# An antibody Fv against a Hyphomicrobiales nucleotidyltransferase family protein

The starting design was an antibody Fv set against two helical stretches and the nearby loops of a nucleotidyltransferase family protein from Hyphomicrobiales. Structures and binding changes alike were computed, not measured, with a structure prediction model scoring each variant's interface.

Target sequence: MRRDEVIARLKQAEPALRARGIRRAAVFGSVARGDNRPDSDIDILVEFEPGSEGSIYDYIRLKEYVASLFEGPVDVIDRDALKPHLRAPAARDTVYAF

Starting design: VH: QVQLQESGPGLVAPSQSLSITCTVSGFSLTRYNVNWVRQPPGKGLEWLGMIKYDGSTVYNSALKSRLSISKDNSKSQVFLKMNSLHTDDTARYYCARRANQGLAYWGQGTTLTVSS VL: DIVLTQSPASLSASVGETVTITCRASGNLFGFLAWYQQKQGKSPQLLVYSASNLEDGVPSRFSGSGSGTQYSLKINSLQPEDFGSYYCQHSEAFIITFGGGTKLEIK

Backbone model:
Amino acid sequence: MRRDEVIARLKQAEPALRARGIRRAAVFGSVARGDNRPDSDIDILVEFEPGSEGSIYDYIRLKEYVASLFEGPVDVIDRDALKPHLRAPAARDTVYAF
Amino acid sequence: QVQLQESGPGLVAPSQSLSITCTVSGFSLTRYNVNWVRQPPGKGLEWLGMIKYDGSTVYNSALKSRLSISKDNSKSQVFLKMNSLHTDDTARYYCARRANQGLAYWGQGTTLTVSS
Amino acid sequence: DIVLTQSPASLSASVGETVTITCRASGNLFGFLAWYQQKQGKSPQLLVYSASNLEDGVPSRFSGSGSGTQYSLKINSLQPEDFGSYYCQHSEAFIITFGGGTKLEIK
């Protein structure tokens, strides 16, 4: 998928994602840079509302919901689960949908 | 050039097992999910389940105890197995693939008749 | 699970008429609704995805609309090839649900 298609799909899903405690969603990696191959995985970054902690089950279901918005392999990453030294490099290659 | 084609036994007896094969071309089973849908004569569409690119499965909860979906990525084949057949399982069986948030690609379907 | 209720279950209309088919949901679909056409003896064909986007090759006399729990498919100026069955469909977390269908017959 191209970057614009990924962004459009995240924007369409914004109300549903916010209802599930996601305040921001973005694409990153090769799709965000525009240098992806047709078989590249789609990398999605999510940020949760403060205080929207849930069980591990709730977190797994949320990642699965986000993955279900796309065709094929999708990697869904919680920004707050990134180690601090990885957050700035990830931000440089990130295009936010909302 | 995306194509899906179903093949199956046509006629089976009640209480037996069904096995239907979906052969795909124009895309890789390691990158796309495949869905199974059935339609009883004169009735609507019923989703049965899917197999994801990674081999994991999701089933219609009403049929889960009788269904098994598997695949062979190297042969480009997806398999639907259903046990303990009833006459109510008589239907046309389709495999389908998503694009753009809808099932854009369908096989022509194969008819299963469950008759004593 | 989301339940989709289509209305009417069947509809008779003449060539040149405009018809509207509705799909009501038991919960918010957030615009993730598709419409399919199925002609007698054929596989379903995707007409509309994401509530209002026409699939490539679908005539512009078809249009989808709606939000929340209420969605519609409108067919302007019916043609002979438009008669058949129509289904709405939603997916959420890989679970797929179809509406019960609407049969559109020639009057």

Numbering runs sequentially along each chain and follows no antibody scheme. The heavy chain mainly faced the target's loops, with its R31 at target D39, Y32 and R98 at E71, and Y53 at G72 and P73. The light chain covered the helices, with its F30 against target P15 and A16, F32 against Q12, A13 and L69, and F94 against E64, A67 and S68.

## Trial 1: Heavy-chain Q101L

The swap Q101L, in CDR-H3, was computed to be favorable. Glutamine had rested against target R9 and hydrogen-bonded to the backbone of L69. Leucine gave up that bond but nestled against both residues, suggesting that this spot suited a nonpolar side chain. Heavy-chain R98 also gained a hydrogen bond to the target's F70 backbone. This variant became the working design.

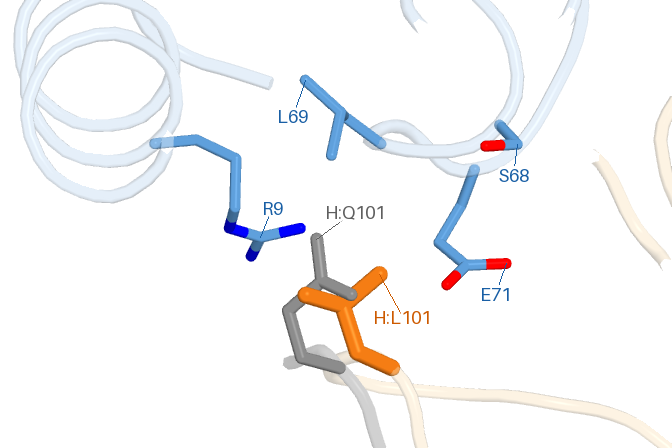
Heavy-chain Q101L near target R9, S68, L69 and E71, with the old side chain gray, the new one orange and target residues blue. Here and below, any dashes link polar atoms that lie close in one sampled model; a bond that most other predictions lack is treated as absent in the text.

## Trial 2: Light-chain F94I

With F94I in CDR-L3, the modelled interface deteriorated sharply. Phenylalanine had lain across target E64, A67 and S68, whereas isoleucine only grazed E64 and S68. Heavy-chain R98 and light-chain E92 lost contacts too. A branched side chain probably could not cover this helix surface as a flat ring did, and F94 stayed.

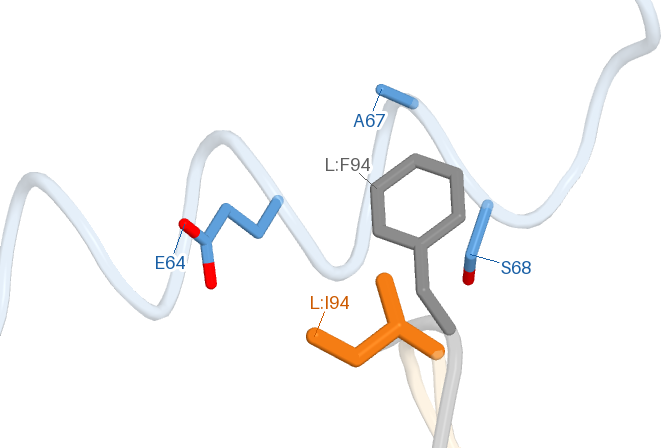
Light-chain F94I beside target E64, A67 and S68.

## Trial 3: Heavy-chain L101W

L101W was far inferior by the score. Leucine had fitted against target R9 and L69, but with tryptophan the complex could not be modelled reliably, leaving no contacts to compare. The large indole may simply not have fitted. Leucine was kept.

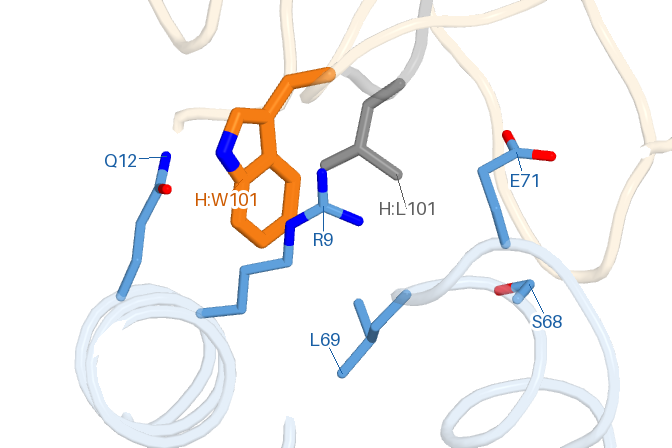
Heavy-chain L101W with target R9, Q12, S68, L69 and E71.

## Trial 4: Heavy-chain N33H and A99K

Together, N33H in CDR-H1 and A99K in CDR-H3 were predicted to stabilize the complex. Asparagine had made no consistent contact, while histidine brushed target F70, E71 and G72. Lysine, like alanine before it, only skimmed E71, though its charge may have complemented that glutamate. Heavy-chain N100 gained hydrogen bonds to target R9 and E71, and light-chain F94 lost its contact with E64. Neither swap could be credited alone, and both entered the working design.

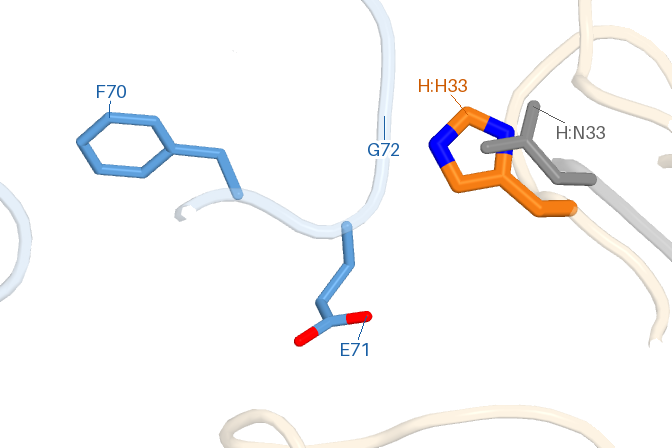
Heavy-chain N33H near target F70, E71 and G72.

## Trial 5: Heavy-chain R98N

R98N, in CDR-H3, left the score essentially unchanged. Arginine had formed a salt bridge with target E71 and hydrogen bonds to the backbone of S68 and F70. Asparagine kept only a glancing contact with E71, and heavy-chain L101 slipped from R9. The contacts did not explain why these losses cost so little. The working design retained R98.

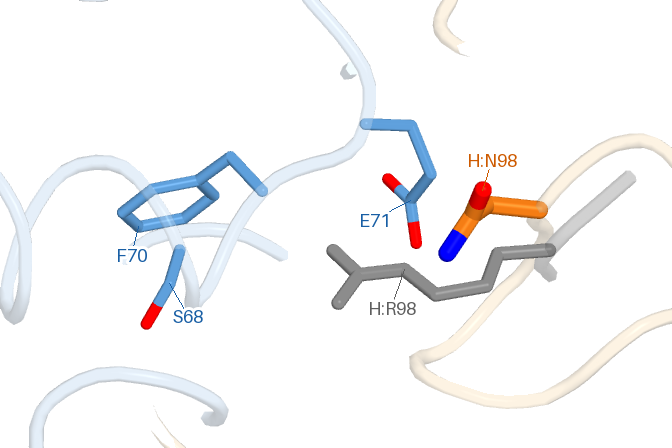
Heavy-chain R98N with target S68, F70 and E71.

## Trial 6: Light-chain F32I

F32I, in CDR-L1, was computed to be unfavorable. The ring had bridged the target's helical stretches through Q12, A13 and L69, but isoleucine merely brushed A16 and Y65. Despite new contacts from heavy-chain H33 and light-chain F30, heavy-chain N100 and L101 lost their backbone hydrogen bonds to target E71. Nonpolar character alone seemed insufficient, and F32 remained.

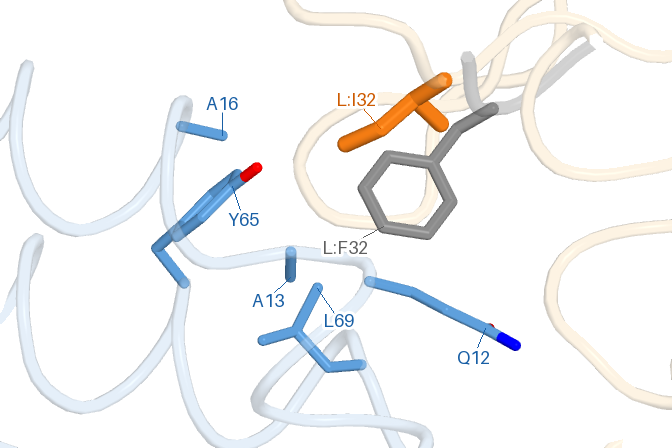
Light-chain F32I among target Q12, A13, A16, Y65 and L69.

## Trial 7: Light-chain F94V

The F94V variant was inferior by the score. Phenylalanine had covered target A67 and S68, while valine only just reached S68. Like isoleucine, it apparently lacked the ring's breadth, so the swap was dropped.

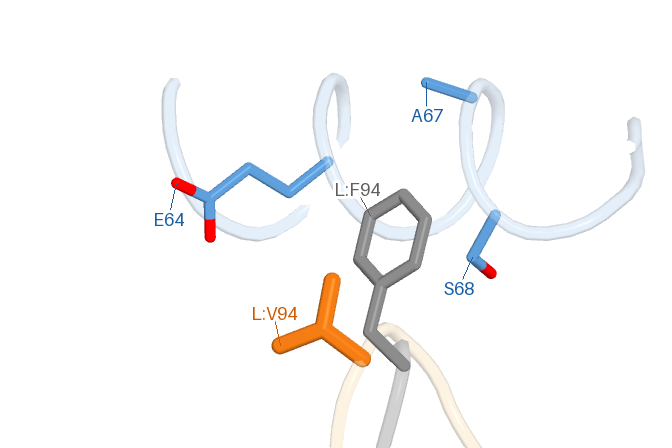
Light-chain F94V beside target E64, A67 and S68.

## Trial 8: Heavy-chain Y32R

The modelled interface improved with Y32R in CDR-H1. Both side chains lay against target E71, and arginine's positive charge plausibly suited that acidic neighbor, although no salt bridge appeared. Elsewhere, the light-chain F30 backbone gained a hydrogen bond to target Q12, while light-chain S50 lost its bond to Q12 and heavy-chain R31 lost one to the S40 backbone. The swap was carried forward.

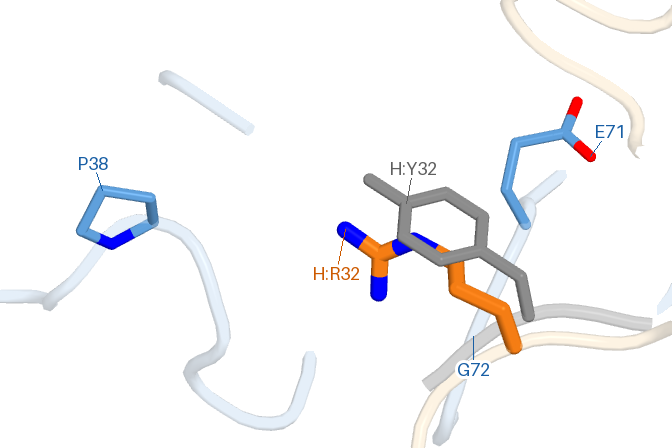
Heavy-chain Y32R near target P38, E71 and G72.

## Trial 9: Heavy-chain L101Y

L101Y was predicted to destabilize the complex greatly. Tyrosine kept leucine's contact with target R9 but lost the contact with L69 and the backbone hydrogen bond to E71. Heavy-chain N100 lost its bonds to R9 and E71, and heavy-chain R98 sat close to the like-charged R9. The bulky ring seemed to unsettle CDR-H3, and leucine stayed.

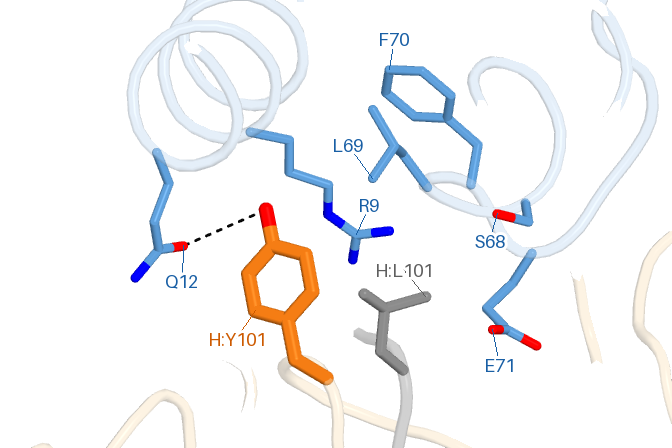
Heavy-chain L101Y with target R9, Q12, S68, L69, F70 and E71.

## Trial 10: Heavy-chain L101R

L101R was computed to be strongly unfavorable. Arginine still met target R9 and L69, but leucine's backbone hydrogen bond to E71 disappeared, as did the backbone bonds from light-chain F30 and G31 to Q12. A long, positive side chain beside R9 probably brought both crowding and repulsion. The working design was unchanged.

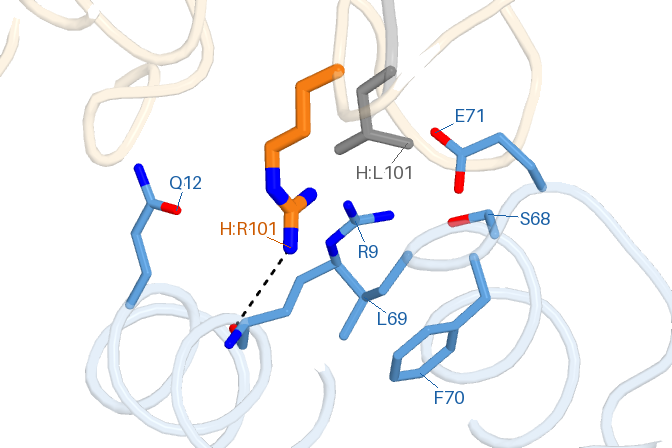
Heavy-chain L101R with target R9, Q12, S68, L69, F70 and E71.

## Trial 11: Light-chain F30M

F30M, in CDR-L1, was superior by the score. Methionine preserved the backbone hydrogen bond to target Q12 and the contacts with P15 and A16, and it also reached A13. Its flexible chain may have followed the helix more closely than a rigid ring could. Light-chain E92 traded its salt bridge with target R20 for a hydrogen bond to Y65, and both it and light-chain A93 settled against that tyrosine. M30 joined the working design.

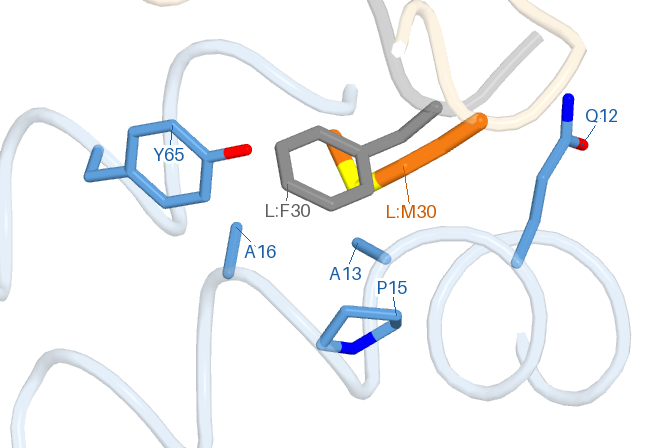
Light-chain F30M near target Q12, A13, P15, A16 and Y65.

## Trial 12: Heavy-chain R98E and light-chain F32N

With heavy-chain R98E and light-chain F32N combined, the modelled interface deteriorated severely. Glutamate lost arginine's salt bridge and hydrogen bonds, and only grazed the like-charged target E71. Asparagine held no lasting contact where phenylalanine had met target R9, Q12, A13 and L69. Charge repulsion and lost packing could each have contributed, but their shares could not be separated. Neither swap was kept.

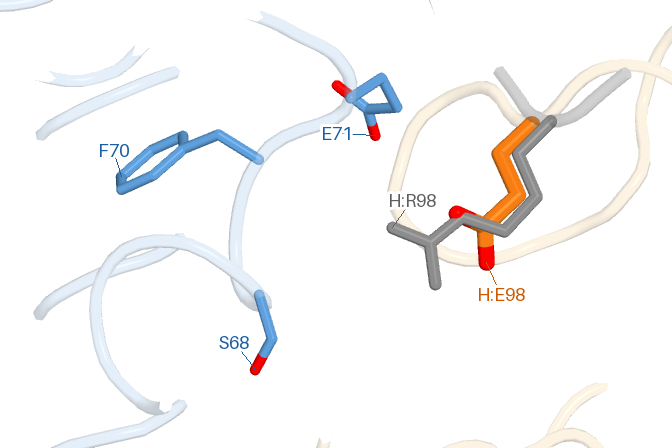
Heavy-chain R98E with target S68, F70 and E71.

## Trial 13: Heavy-chain R31G and light-chain F32Y

The pairing of heavy-chain R31G and light-chain F32Y, each in its chain's first CDR, was far inferior by the score. Glycine gave up arginine's hold on target D39 and only skimmed E71, G72 and P73. Tyrosine stayed against target Q12 and L69 and added hydrogen bonds to the backbone of R9 and A13, but heavy-chain L101 lost R9, and light-chain M30 lost A13 and P15. Either the missing arginine or the added hydroxyl could have been responsible, and both swaps were discarded.

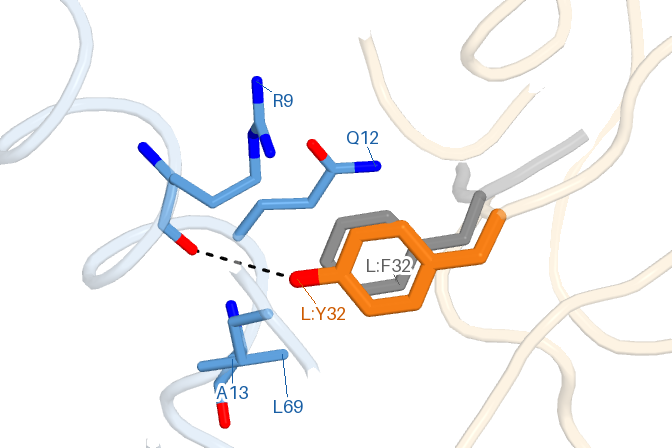
Light-chain F32Y among target R9, Q12, A13 and L69.

## Trial 14: Light-chain F32Q

F32Q was predicted to destabilize the complex substantially. In place of the ring's close contacts with target R9, Q12, A13 and L69, glutamine made only faint ones with A13, Y65 and L69. Light-chain M30 also lost its hold on Q12 and A13. A polar side chain seemed poorly matched to this largely nonpolar patch, and phenylalanine stayed.

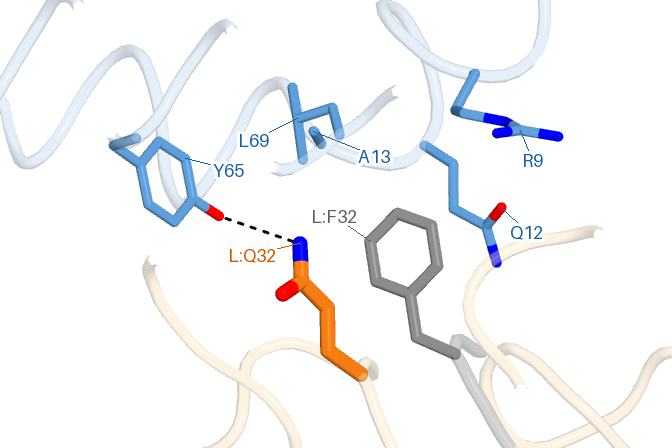
Light-chain F32Q among target R9, Q12, A13, Y65 and L69.

## Trial 15: Light-chain F94V

Repeated in a design that now carried heavy-chain R32 and light-chain M30, F94V was computed to be highly unfavorable. Phenylalanine's contacts with target A67 and S68 vanished, and valine formed no stable ones. Heavy-chain K52 also lost its salt bridge with target E64, hinting that the ring helped seat its neighbors. F94 was retained.

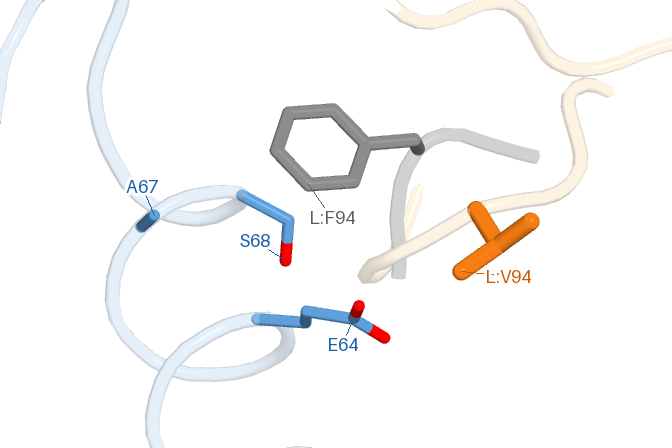
Light-chain F94V in the later design, beside target E64, A67 and S68.

## The final design and what the target wanted

The best design, reached in trial 11, carried heavy-chain Y32R, N33H, A99K and Q101L with light-chain F30M. It was far superior to the start by the score, and its interface was predicted with confidence.

Final design: VH: QVQLQESGPGLVAPSQSLSITCTVSGFSLTRRHVNWVRQPPGKGLEWLGMIKYDGSTVYNSALKSRLSISKDNSKSQVFLKMNSLHTDDTARYYCARRKNLGLAYWGQGTTLTVSS VL: DIVLTQSPASLSASVGETVTITCRASGNLMGFLAWYQQKQGKSPQLLVYSASNLEDGVPSRFSGSGSGTQYSLKINSLQPEDFGSYYCQHSEAFIITFGGGTKLEIK

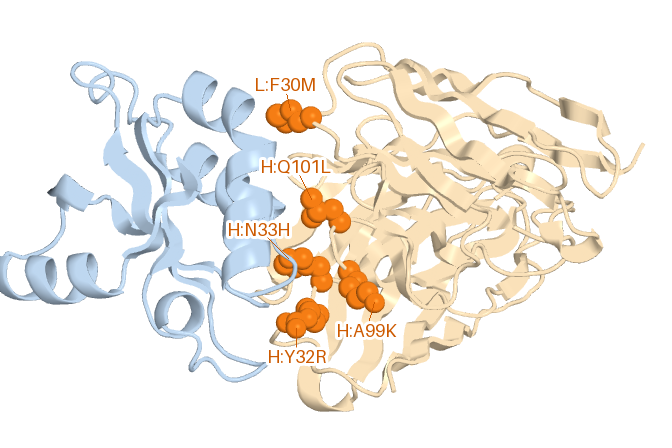
The whole final complex, with the target pale blue, the binder pale orange and side chains that differ from the start as orange spheres.

Along the target's helices, the predictions favored nonpolar side chains of particular shapes: leucine at heavy-chain 101 against R9 and L69, methionine at light-chain 30 along A13, P15 and A16, and phenylalanine at both light-chain 32, between the helices, and light-chain 94, over A67 and S68.

Around target E71, they favored a basic and polar surface, with arginine at heavy-chain 32 and the jointly tested heavy-chain H33 and K99. Heavy-chain R98 made a salt bridge there, yet asparagine scored about as well. Heavy-chain R31, K52, Y53 and N100 also contacted the target but were never changed on their own.

The predictions argued against large aromatics or arginine at heavy-chain 101, isoleucine or glutamine at light-chain 32, and isoleucine or valine at light-chain 94.